# Mutating a nanobody against a FeoA-like protein

The target was the ferrous iron transporter FeoA-like domain-containing protein of Helicobacter fennelliae, or possibly one domain of it.

Target sequence: MQTPNTKNTALITLDKCKKNHRYTIASIAIPNESLRERFISMGITKGADFTLLYTSLKNLTYSIQINCSQIALRKNEAKLINVVEKLCPNTIKSSHK

Starting nanobody, numbered sequentially along the chain: QVQLQESGGGLVQAGGSLRLSCAASGHTSDIIATGWFRQAPGKEREFVGAIISVDGRTSYADSVKDRFTISRDNAKNTVYLEMNNLKPEDTAVYYCAAIKFATGTVRERGPYSYWGQGTQVTVSS

This is the structural model for those sequences.
């Protein structure tokens, strides 16, 4: 029997992520087919895990580690990606996933 | 668009149980979270509980914690609210709702963009 450890689950977009925290992509707001194809080619899909590595000056670019690759996103692309923080392994029972 | 349809409401005696269903149709792959809210006569609609689609974690209002359980059947695109040890204070119209855009927490009404029509639950003494 597993209960969540968080009282307030925050749903944020990727541009609001914290550096060196892990997240799972919950959904993506795709405005057109060309962006959809671009995100798929970069491994940006629902259920993918990533870490935010760093951002550029003024937060115009977001570099993430996803599927053994480092991918750079512009801020307007990052705003389309809805995420939930992946819980720390020492505080959750995630071994069954 | 997403359409939500609640079912399973009705009349039950205090101490009894009910299971509500929330069937989702349309563009359901974009749903981030599904929540249950309830509204008693003369009161504001209040949060009951929610489930996050991608990992299944749940959150509950303190008033229903340990009595209510949310589960899902992804094959049927259906989320359930199992209500146990029901009390007259649980009498309300129960609504399911869905979040598609990350604008807050699952415990607040604002993030929920899609709502069902509601199902009446009446708990008699």
């Amino acid at each position: 029997m597993q209960t969540p450890n968080t009282k307030n689950t925050a749903l944020i977009t990727l541009d609001k992520c914290k550096k060196n925290h892990r997240y799972t992509i919950a959904s993506i707001a795709i405005p057109n087919e060309s962006l959809r194809e671009r995100f798929i080619s970069m491994g940006i899909t629902k259920g993918a895990d990533f870490t935010l590595l760093y951002t550029s000056l003024k937060n115009l670019t977001y570099s993430i580690q996803i599927n053994c690759s480092q991918i750079a996103l512009r801020k307007n692309e990052a705003k389309l990606i809805n995420v939930v923080e992946k819980l720390c392994p020492n505080t959750i029972k995630s071994s069954h996933k | 668009q997403v359409q939500l349809q609640e079912s399973g409401g009705g009349l039950v005696q205090a101490g009894g149980s009910l299971r509500l269903s929330c069937a989702a149709s349309g563009h359901t792959s974009d749903i981030i979270a599904t929540g249950w809210f309830r509204q008693a006569p003369g009161k504001e609609r209040e949060f009951v509980g929610a489930i996050i689609s991608v990992d299944g974690r749940t959150s509950y209002a303190d008033s229903v914690k340990d009595r209510f359980t949310i589960s899902r059947d992804n094959a049927k695109n259906t989320v359930y609210l199992e209500m146990n040890n029901l009390k007259p204070e649980d009498t309300a119209v129960y609504y399911c709702a869905a979040i598609k855009f990350a604008t807050g927490t699952v415990r607040e009404r604002g993030p929920y963009s899609y709502w069902g029509q509601g199902t009446q639950v009446t708990v008699s003494s």

All structures and outcomes below were computed, and none has been confirmed by experiment.

## Mutant 1: Thr103 to Phe

Changing Thr103 to Phe in the nanobody's CDR3 was predicted to impair binding. The threonine had only grazed the target's Leu11, and the mutant could not be placed reliably. The ring may have been too bulky here, though so faint a contact explained little. The starting design remained the running best.

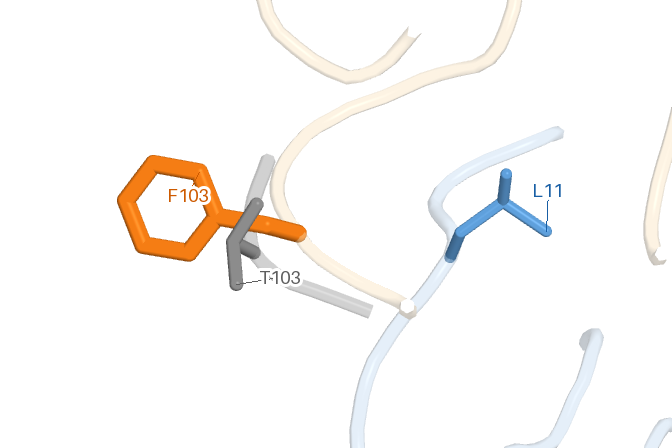
Thr103 to Phe near the target's Leu11, with the old side chain gray, the new one orange and target residues blue. The close-ups each come from a single predicted structure, whose polar contacts are dashed; only those that persist from model to model count as bonds in the text.

## Mutant 2: Ile31 to Val

With Ile31 to Val in CDR1, the modelled interaction was essentially unchanged. Isoleucine had brushed the target's Lys46, whereas the shorter valine made no consistent contact. The missing methyl group apparently mattered little, and the mutation was not kept.

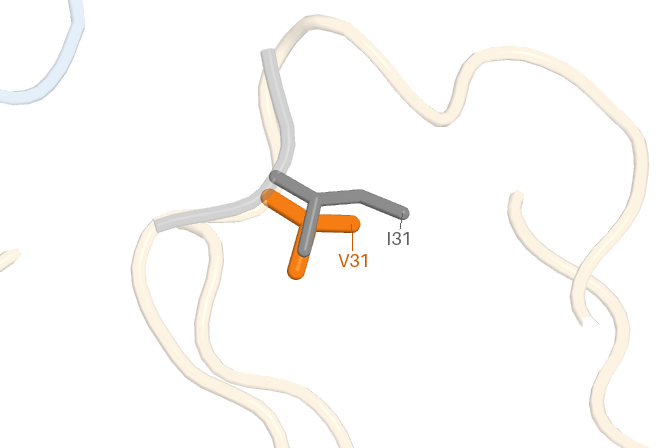
Ile31 to Val, with no target residue close enough to be drawn.

## Mutant 3: Arg107 to Asn

Arg107 to Asn in CDR3 left predicted binding about the same. Arginine had hydrogen-bonded to the target's Asn8 and lain against it, while asparagine scarcely reached it. The neighboring nanobody residue, Val106, gained contact with the target's Thr9. Neither the hydrogen bond nor the positive charge seemed essential, and the running best stood.

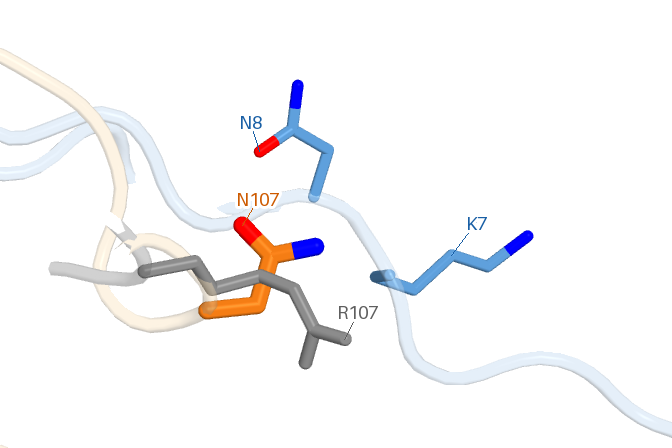
Arg107 to Asn beside the target's Lys7 and Asn8.

## Mutant 4: Ser29 to Thr and Val54 to Arg

Combining Ser29 to Thr in CDR1 with Val54 to Arg in CDR2 made the modelled interaction much weaker. Ser29 had formed a backbone hydrogen bond to the target's Lys46, and Val54 had rested on the target's strand residues Thr24 and Ala26. No dependable pose emerged for the mutant. A long, charged arginine might have fitted poorly on those small residues, but the effects of the mutations could not be separated. Both were discarded.

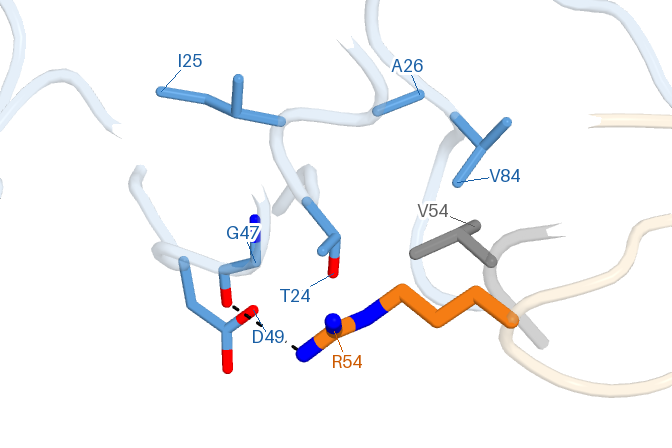
Val54 to Arg near the target's Thr24, Ala26 and Val84.

## Mutant 5: Arg107 to Lys

Predicted binding hardly moved with Arg107 to Lys. Lysine kept the positive charge and the packing against the target's Asn8, but its hydrogen bond went to the backbone of the target's Lys7 instead. The nanobody's Ser59 also bonded to that backbone. These polar contacts appeared interchangeable with the old arrangement, and arginine was retained.

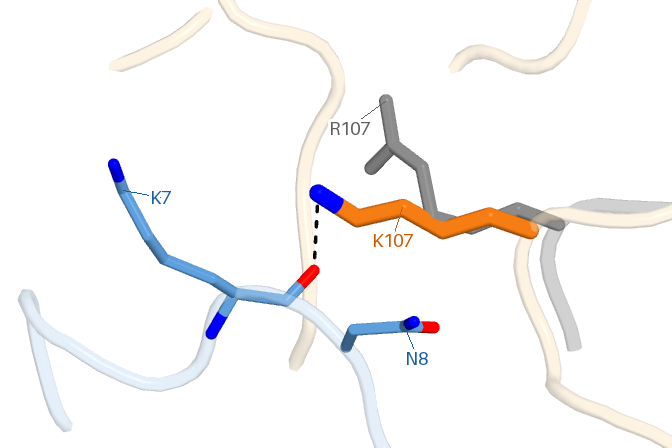
Arg107 to Lys beside the target's Lys7 and Asn8.

## Mutant 6: Arg57 to Phe

The modelled interaction got weaker when CDR2 Arg57 was changed to Phe. Arginine had hydrogen-bonded to the backbone of the target's Glu85 and packed against its Leu87. A phenyl ring cannot donate such a bond, which may explain why the mutant's position on the target was uncertain. It was rejected.

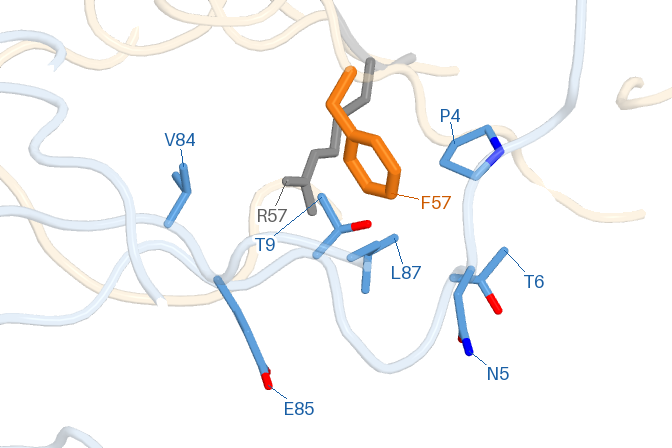
Arg57 to Phe near the target's Val84, Glu85 and Leu87.

## Mutant 7: Ser59 to Val

Ser59 to Val in CDR2 had no clear effect on predicted binding. A glancing contact with the target's Lys7 gave way to equally light ones with its Thr6 and Thr9. The nanobody's Ile52 gained packing on the target's Val84, and Arg107 on the target's Lys7, without net benefit. The starting design stayed the running best.

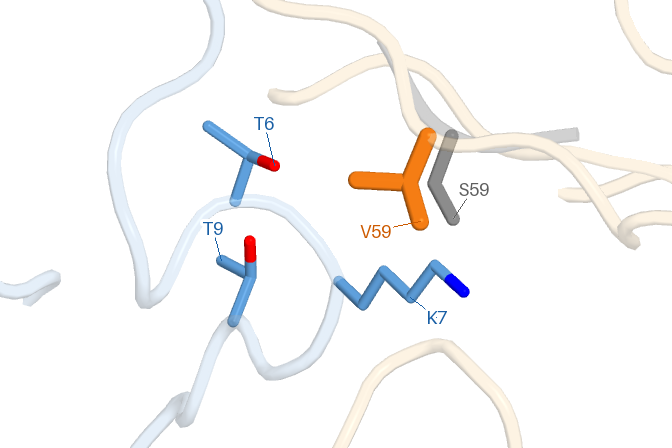
Ser59 to Val near the target's Thr6, Lys7 and Thr9.

## Mutant 8: Val106 to Glu

Val106 to Glu in CDR3 was predicted to impair binding severely. Valine had packed against the target's Leu11, as did the nanobody's Ile32, Ile99 and Ala102. The mutant had no trustworthy pose and was dropped. Placing a carboxylate by this hydrophobic cluster probably carried a high cost, since charged groups resist giving up their surrounding water.

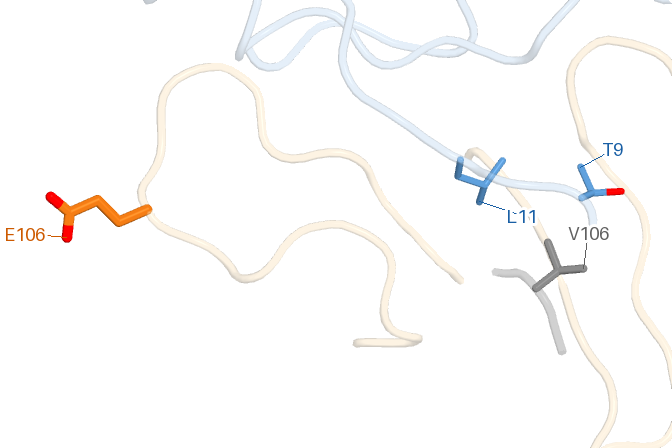
Val106 to Glu, laid onto the earlier design's pose, near the target's Thr9 and Leu11.

## Mutant 9: Ala102 to Gly

With Ala102 to Gly in CDR3, the modelled interaction got stronger. Alanine had packed against the target's Leu11, Ile12 and Asn82, whereas glycine made a backbone hydrogen bond to Asn82. Further backbone hydrogen bonds appeared, from the nanobody's Ile31 to the target's Lys46 and from its Lys100 to the target's Ser27. Ile32 also settled against Ser27, although Val54 lost its contact with the target's Ala26.

Glycine has no side chain and allows backbone angles that other residues disfavor, so it may have let the loop lie closer to the target's strands. This mutant became the running best.

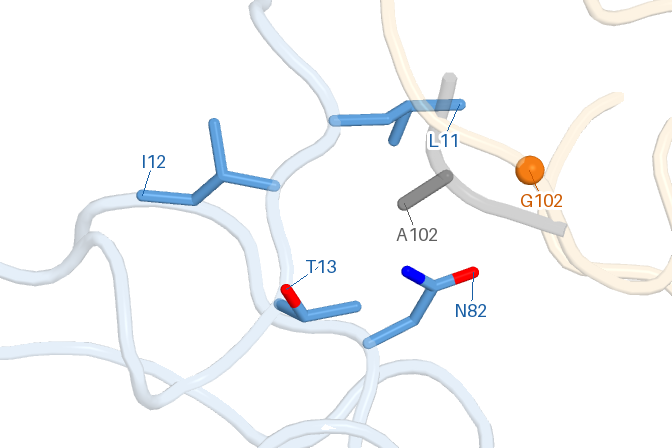
Ala102 to Gly among the target's Leu11, Ile12, Thr13 and Asn82.

## Mutant 10: Arg57 to Phe

On the Gly102 background, Arg57 to Phe was predicted to impair binding. The ring packed against the target's Leu87, but the hydrogen bond to the backbone of its Glu85 was gone, and the nanobody's Ile52 shifted from the target's Thr9 to Val84. Together with mutant 6, this suggested that hydrophobic contact could not replace arginine's polar bond. Arg57 stayed.

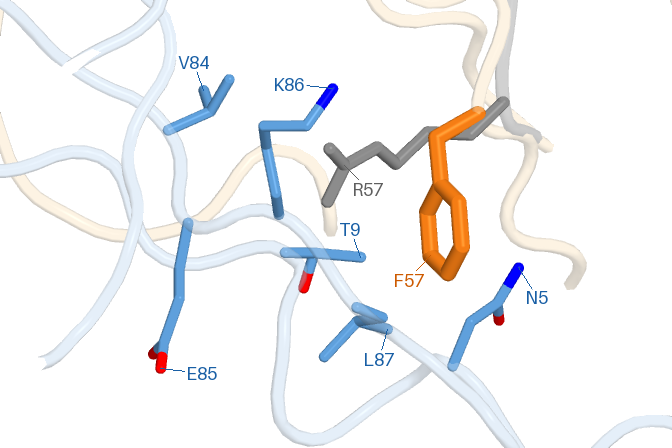
Arg57 to Phe near the target's Thr9, Glu85 and Leu87.

## Mutant 11: Arg107 to Glu

Changing Arg107 to Glu greatly weakened the modelled interaction. In the running best, arginine only skimmed the target's Lys7 and Asn8, yet the mutant could not be positioned with confidence. Asparagine and lysine had been tolerated in the starting design, so the negative charge was a likelier cause than the loss of arginine. The contacts did not show why, especially with a positive lysine nearby. The mutation was discarded.

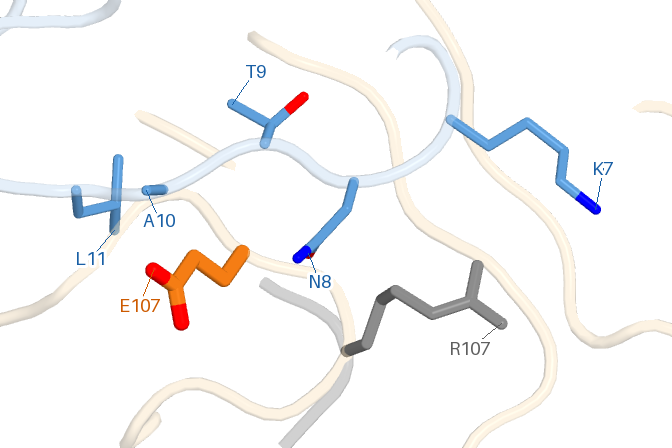
Arg107 to Glu, laid onto the earlier design's pose, near the target's Lys7 and Asn8.

## Mutant 12: Ser29 to Phe and Pro111 to Leu

Ser29 to Phe in CDR1, together with Pro111 to Leu in CDR3, was predicted to improve binding greatly. Phe29 kept the backbone hydrogen bond to the target's Lys46 and added packing against it, plausibly because a lysine's methylene chain offers a nonpolar surface to a ring. Leu111, like the proline, only grazed the target's Leu11. Elsewhere, Arg57 gained packing on the target's Val84, while Val106 lost its packing on Leu11.

The ring provided the more visible change, but replacing a proline could also have reshaped CDR3, so neither mutation could take the credit alone. Both entered the running best.

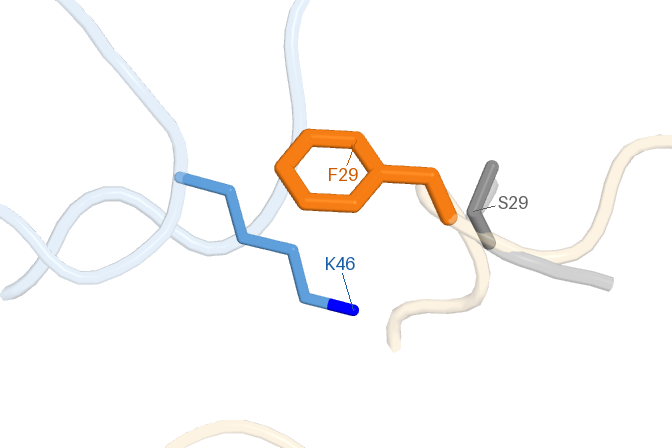
Ser29 to Phe beside the target's Lys46.

## Mutant 13: Ile52 to Thr

The modelled interaction became far weaker with Ile52 to Thr in CDR2. Isoleucine had packed against the target's Thr9, and no reliable pose was found without it. Threonine is similarly branched but shorter and polar, so it probably failed to supply the nonpolar bulk this spot favored. Ile52 was retained.

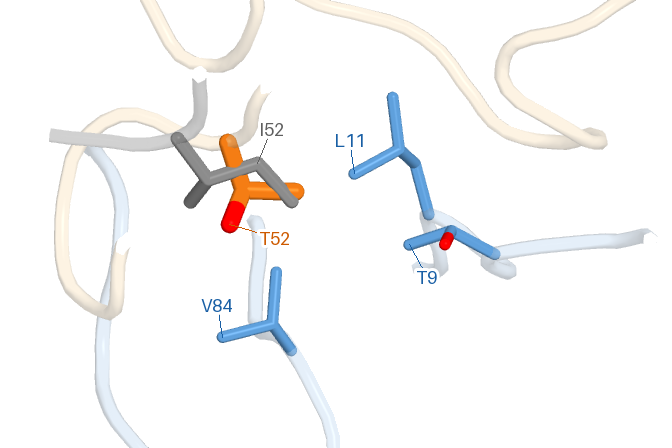
Ile52 to Thr near the target's Thr9, Leu11 and Val84.

## Mutant 14: Phe29 to Arg and Phe101 to Leu

Pairing Phe29 to Arg in CDR1 with Phe101 to Leu in CDR3 left predicted binding roughly level, but the nanobody adopted a different pose. Arg29 made no lasting contact, where phenylalanine had engaged the target's Lys46. Phe101 had lain across the target's Thr13, Ala29, Leu80 and Asn82, whereas Leu101 met its Ala26. Because the pose changed, the tie did not show that either ring was dispensable in the original arrangement. Neither mutation was kept.

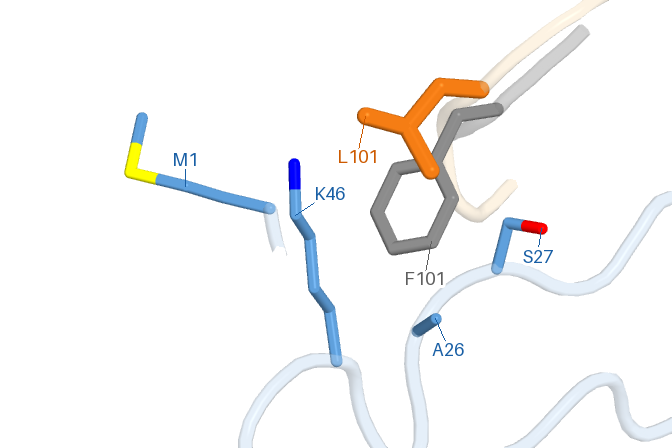
Phe101 to Leu, with the old binder laid onto the new pose, near the target's Ala26, Ser27 and Lys46.

## Mutant 15: Val54 to Trp

Val54 to Trp in CDR2 was predicted to impair binding sharply. Valine had rested on the target's Thr24 and Lys46, while tryptophan covered its Thr24, Ala26 and Val84. The nanobody's Val106 gained a backbone hydrogen bond with the target's Thr9, but Ser53 lost its bond to Lys46 and Arg57 its packing on Val84. The large indole seemed to disturb its CDR2 neighbors, consistent with the poor result of the Arg54 double mutant. The running best kept valine.

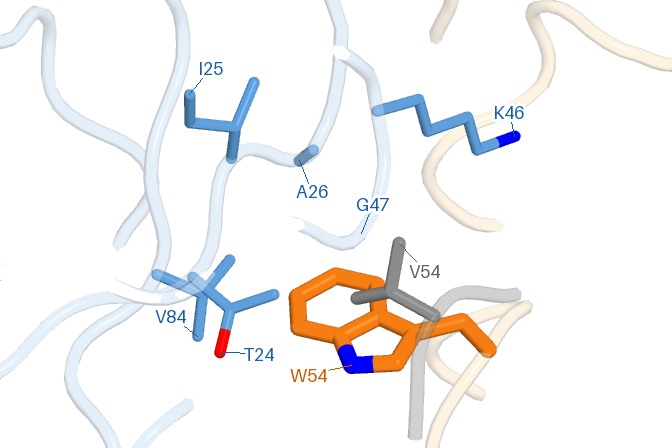
Val54 to Trp near the target's Thr24, Ala26, Lys46 and Val84.

## Mutant 16: Ser59 to Ala

Ser59 to Ala made little difference to the modelled interaction. Both residues merely brushed the target's Thr9. As with valine earlier, removing the hydroxyl had no evident cost, and the running best was unchanged.

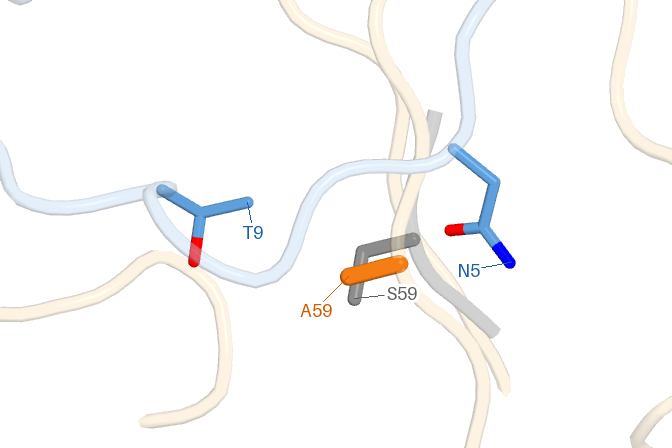
Ser59 to Ala near the target's Asn5 and Thr9.

## Mutant 17: Ile32 to Ala

Ile32 to Ala in CDR1 strengthened the modelled interaction. Isoleucine had packed against the target's Leu11, Ala26, Ser27 and Asn82, and alanine reached only Leu11 and Ala26. However, the nanobody's Phe101 gained contact with the target's Ile81, and Val106 formed a backbone-to-backbone hydrogen bond with its Thr9. Trimming the side chain may have let CDR3 seat more closely. The mutation was kept.

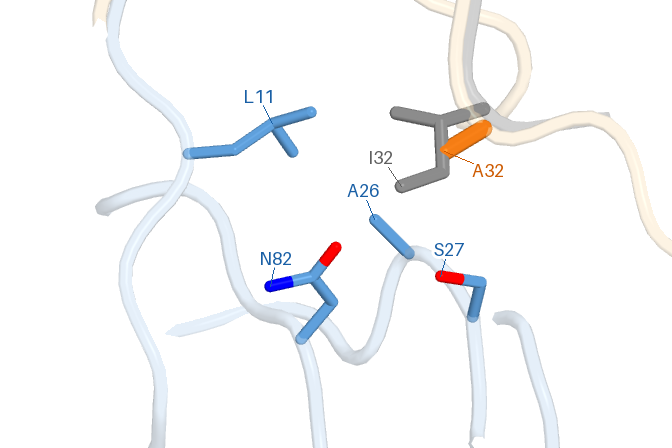
Ile32 to Ala among the target's Leu11, Ala26, Ser27 and Asn82.

## The final design

The best design overall carried Ser29 to Phe, Ile32 to Ala, Ala102 to Gly and Pro111 to Leu. Its interface was modelled with confidence, and it was predicted to bind far better than the starting nanobody.

Final sequence: QVQLQESGGGLVQAGGSLRLSCAASGHTFDIAATGWFRQAPGKEREFVGAIISVDGRTSYADSVKDRFTISRDNAKNTVYLEMNNLKPEDTAVYYCAAIKFGTGTVRERGLYSYWGQGTQVTVSS

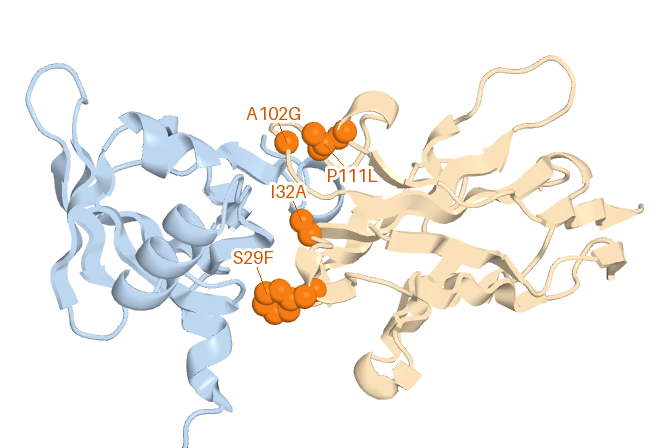
The final complex, with the target pale blue, the nanobody pale orange and side chains that differ from the start as orange spheres.

## What this target wants from a binder

The predictions favored a close backbone fit. The nanobody's Gly104 and Val106 paired with the backbone of the target's Leu11 and Thr9, while the backbones of Lys100 and Gly102 bonded to the target's Ser27 and Asn82. Small residues at nanobody positions 32 and 102 were preferred, even at the expense of their own packing.

Around these bonds, the favored design placed nonpolar side chains: Ala32 and Ile99 on the target's Leu11, Ile52 on its Thr9 and Val84, a compact Val54 on its Thr24 and Ala26, and Phe101 across the patch around its Leu80. The target's Lys46 was held by hydrogen bonds from Ser53 and the CDR1 backbone, and by the ring of Phe29, whose benefit was seen only together with Leu111. Arg57 supplied a hydrogen bond to the backbone of the target's Glu85.

Nanobody positions 31 and 59 tolerated the modest changes tried, although Ser59 bonded to the target's Thr6 and Thr9 in the final model. Position 107 accepted asparagine or lysine. The predictions argued against glutamate at 106 or 107, large side chains at 54, threonine at 52, and phenylalanine at 57 or 103.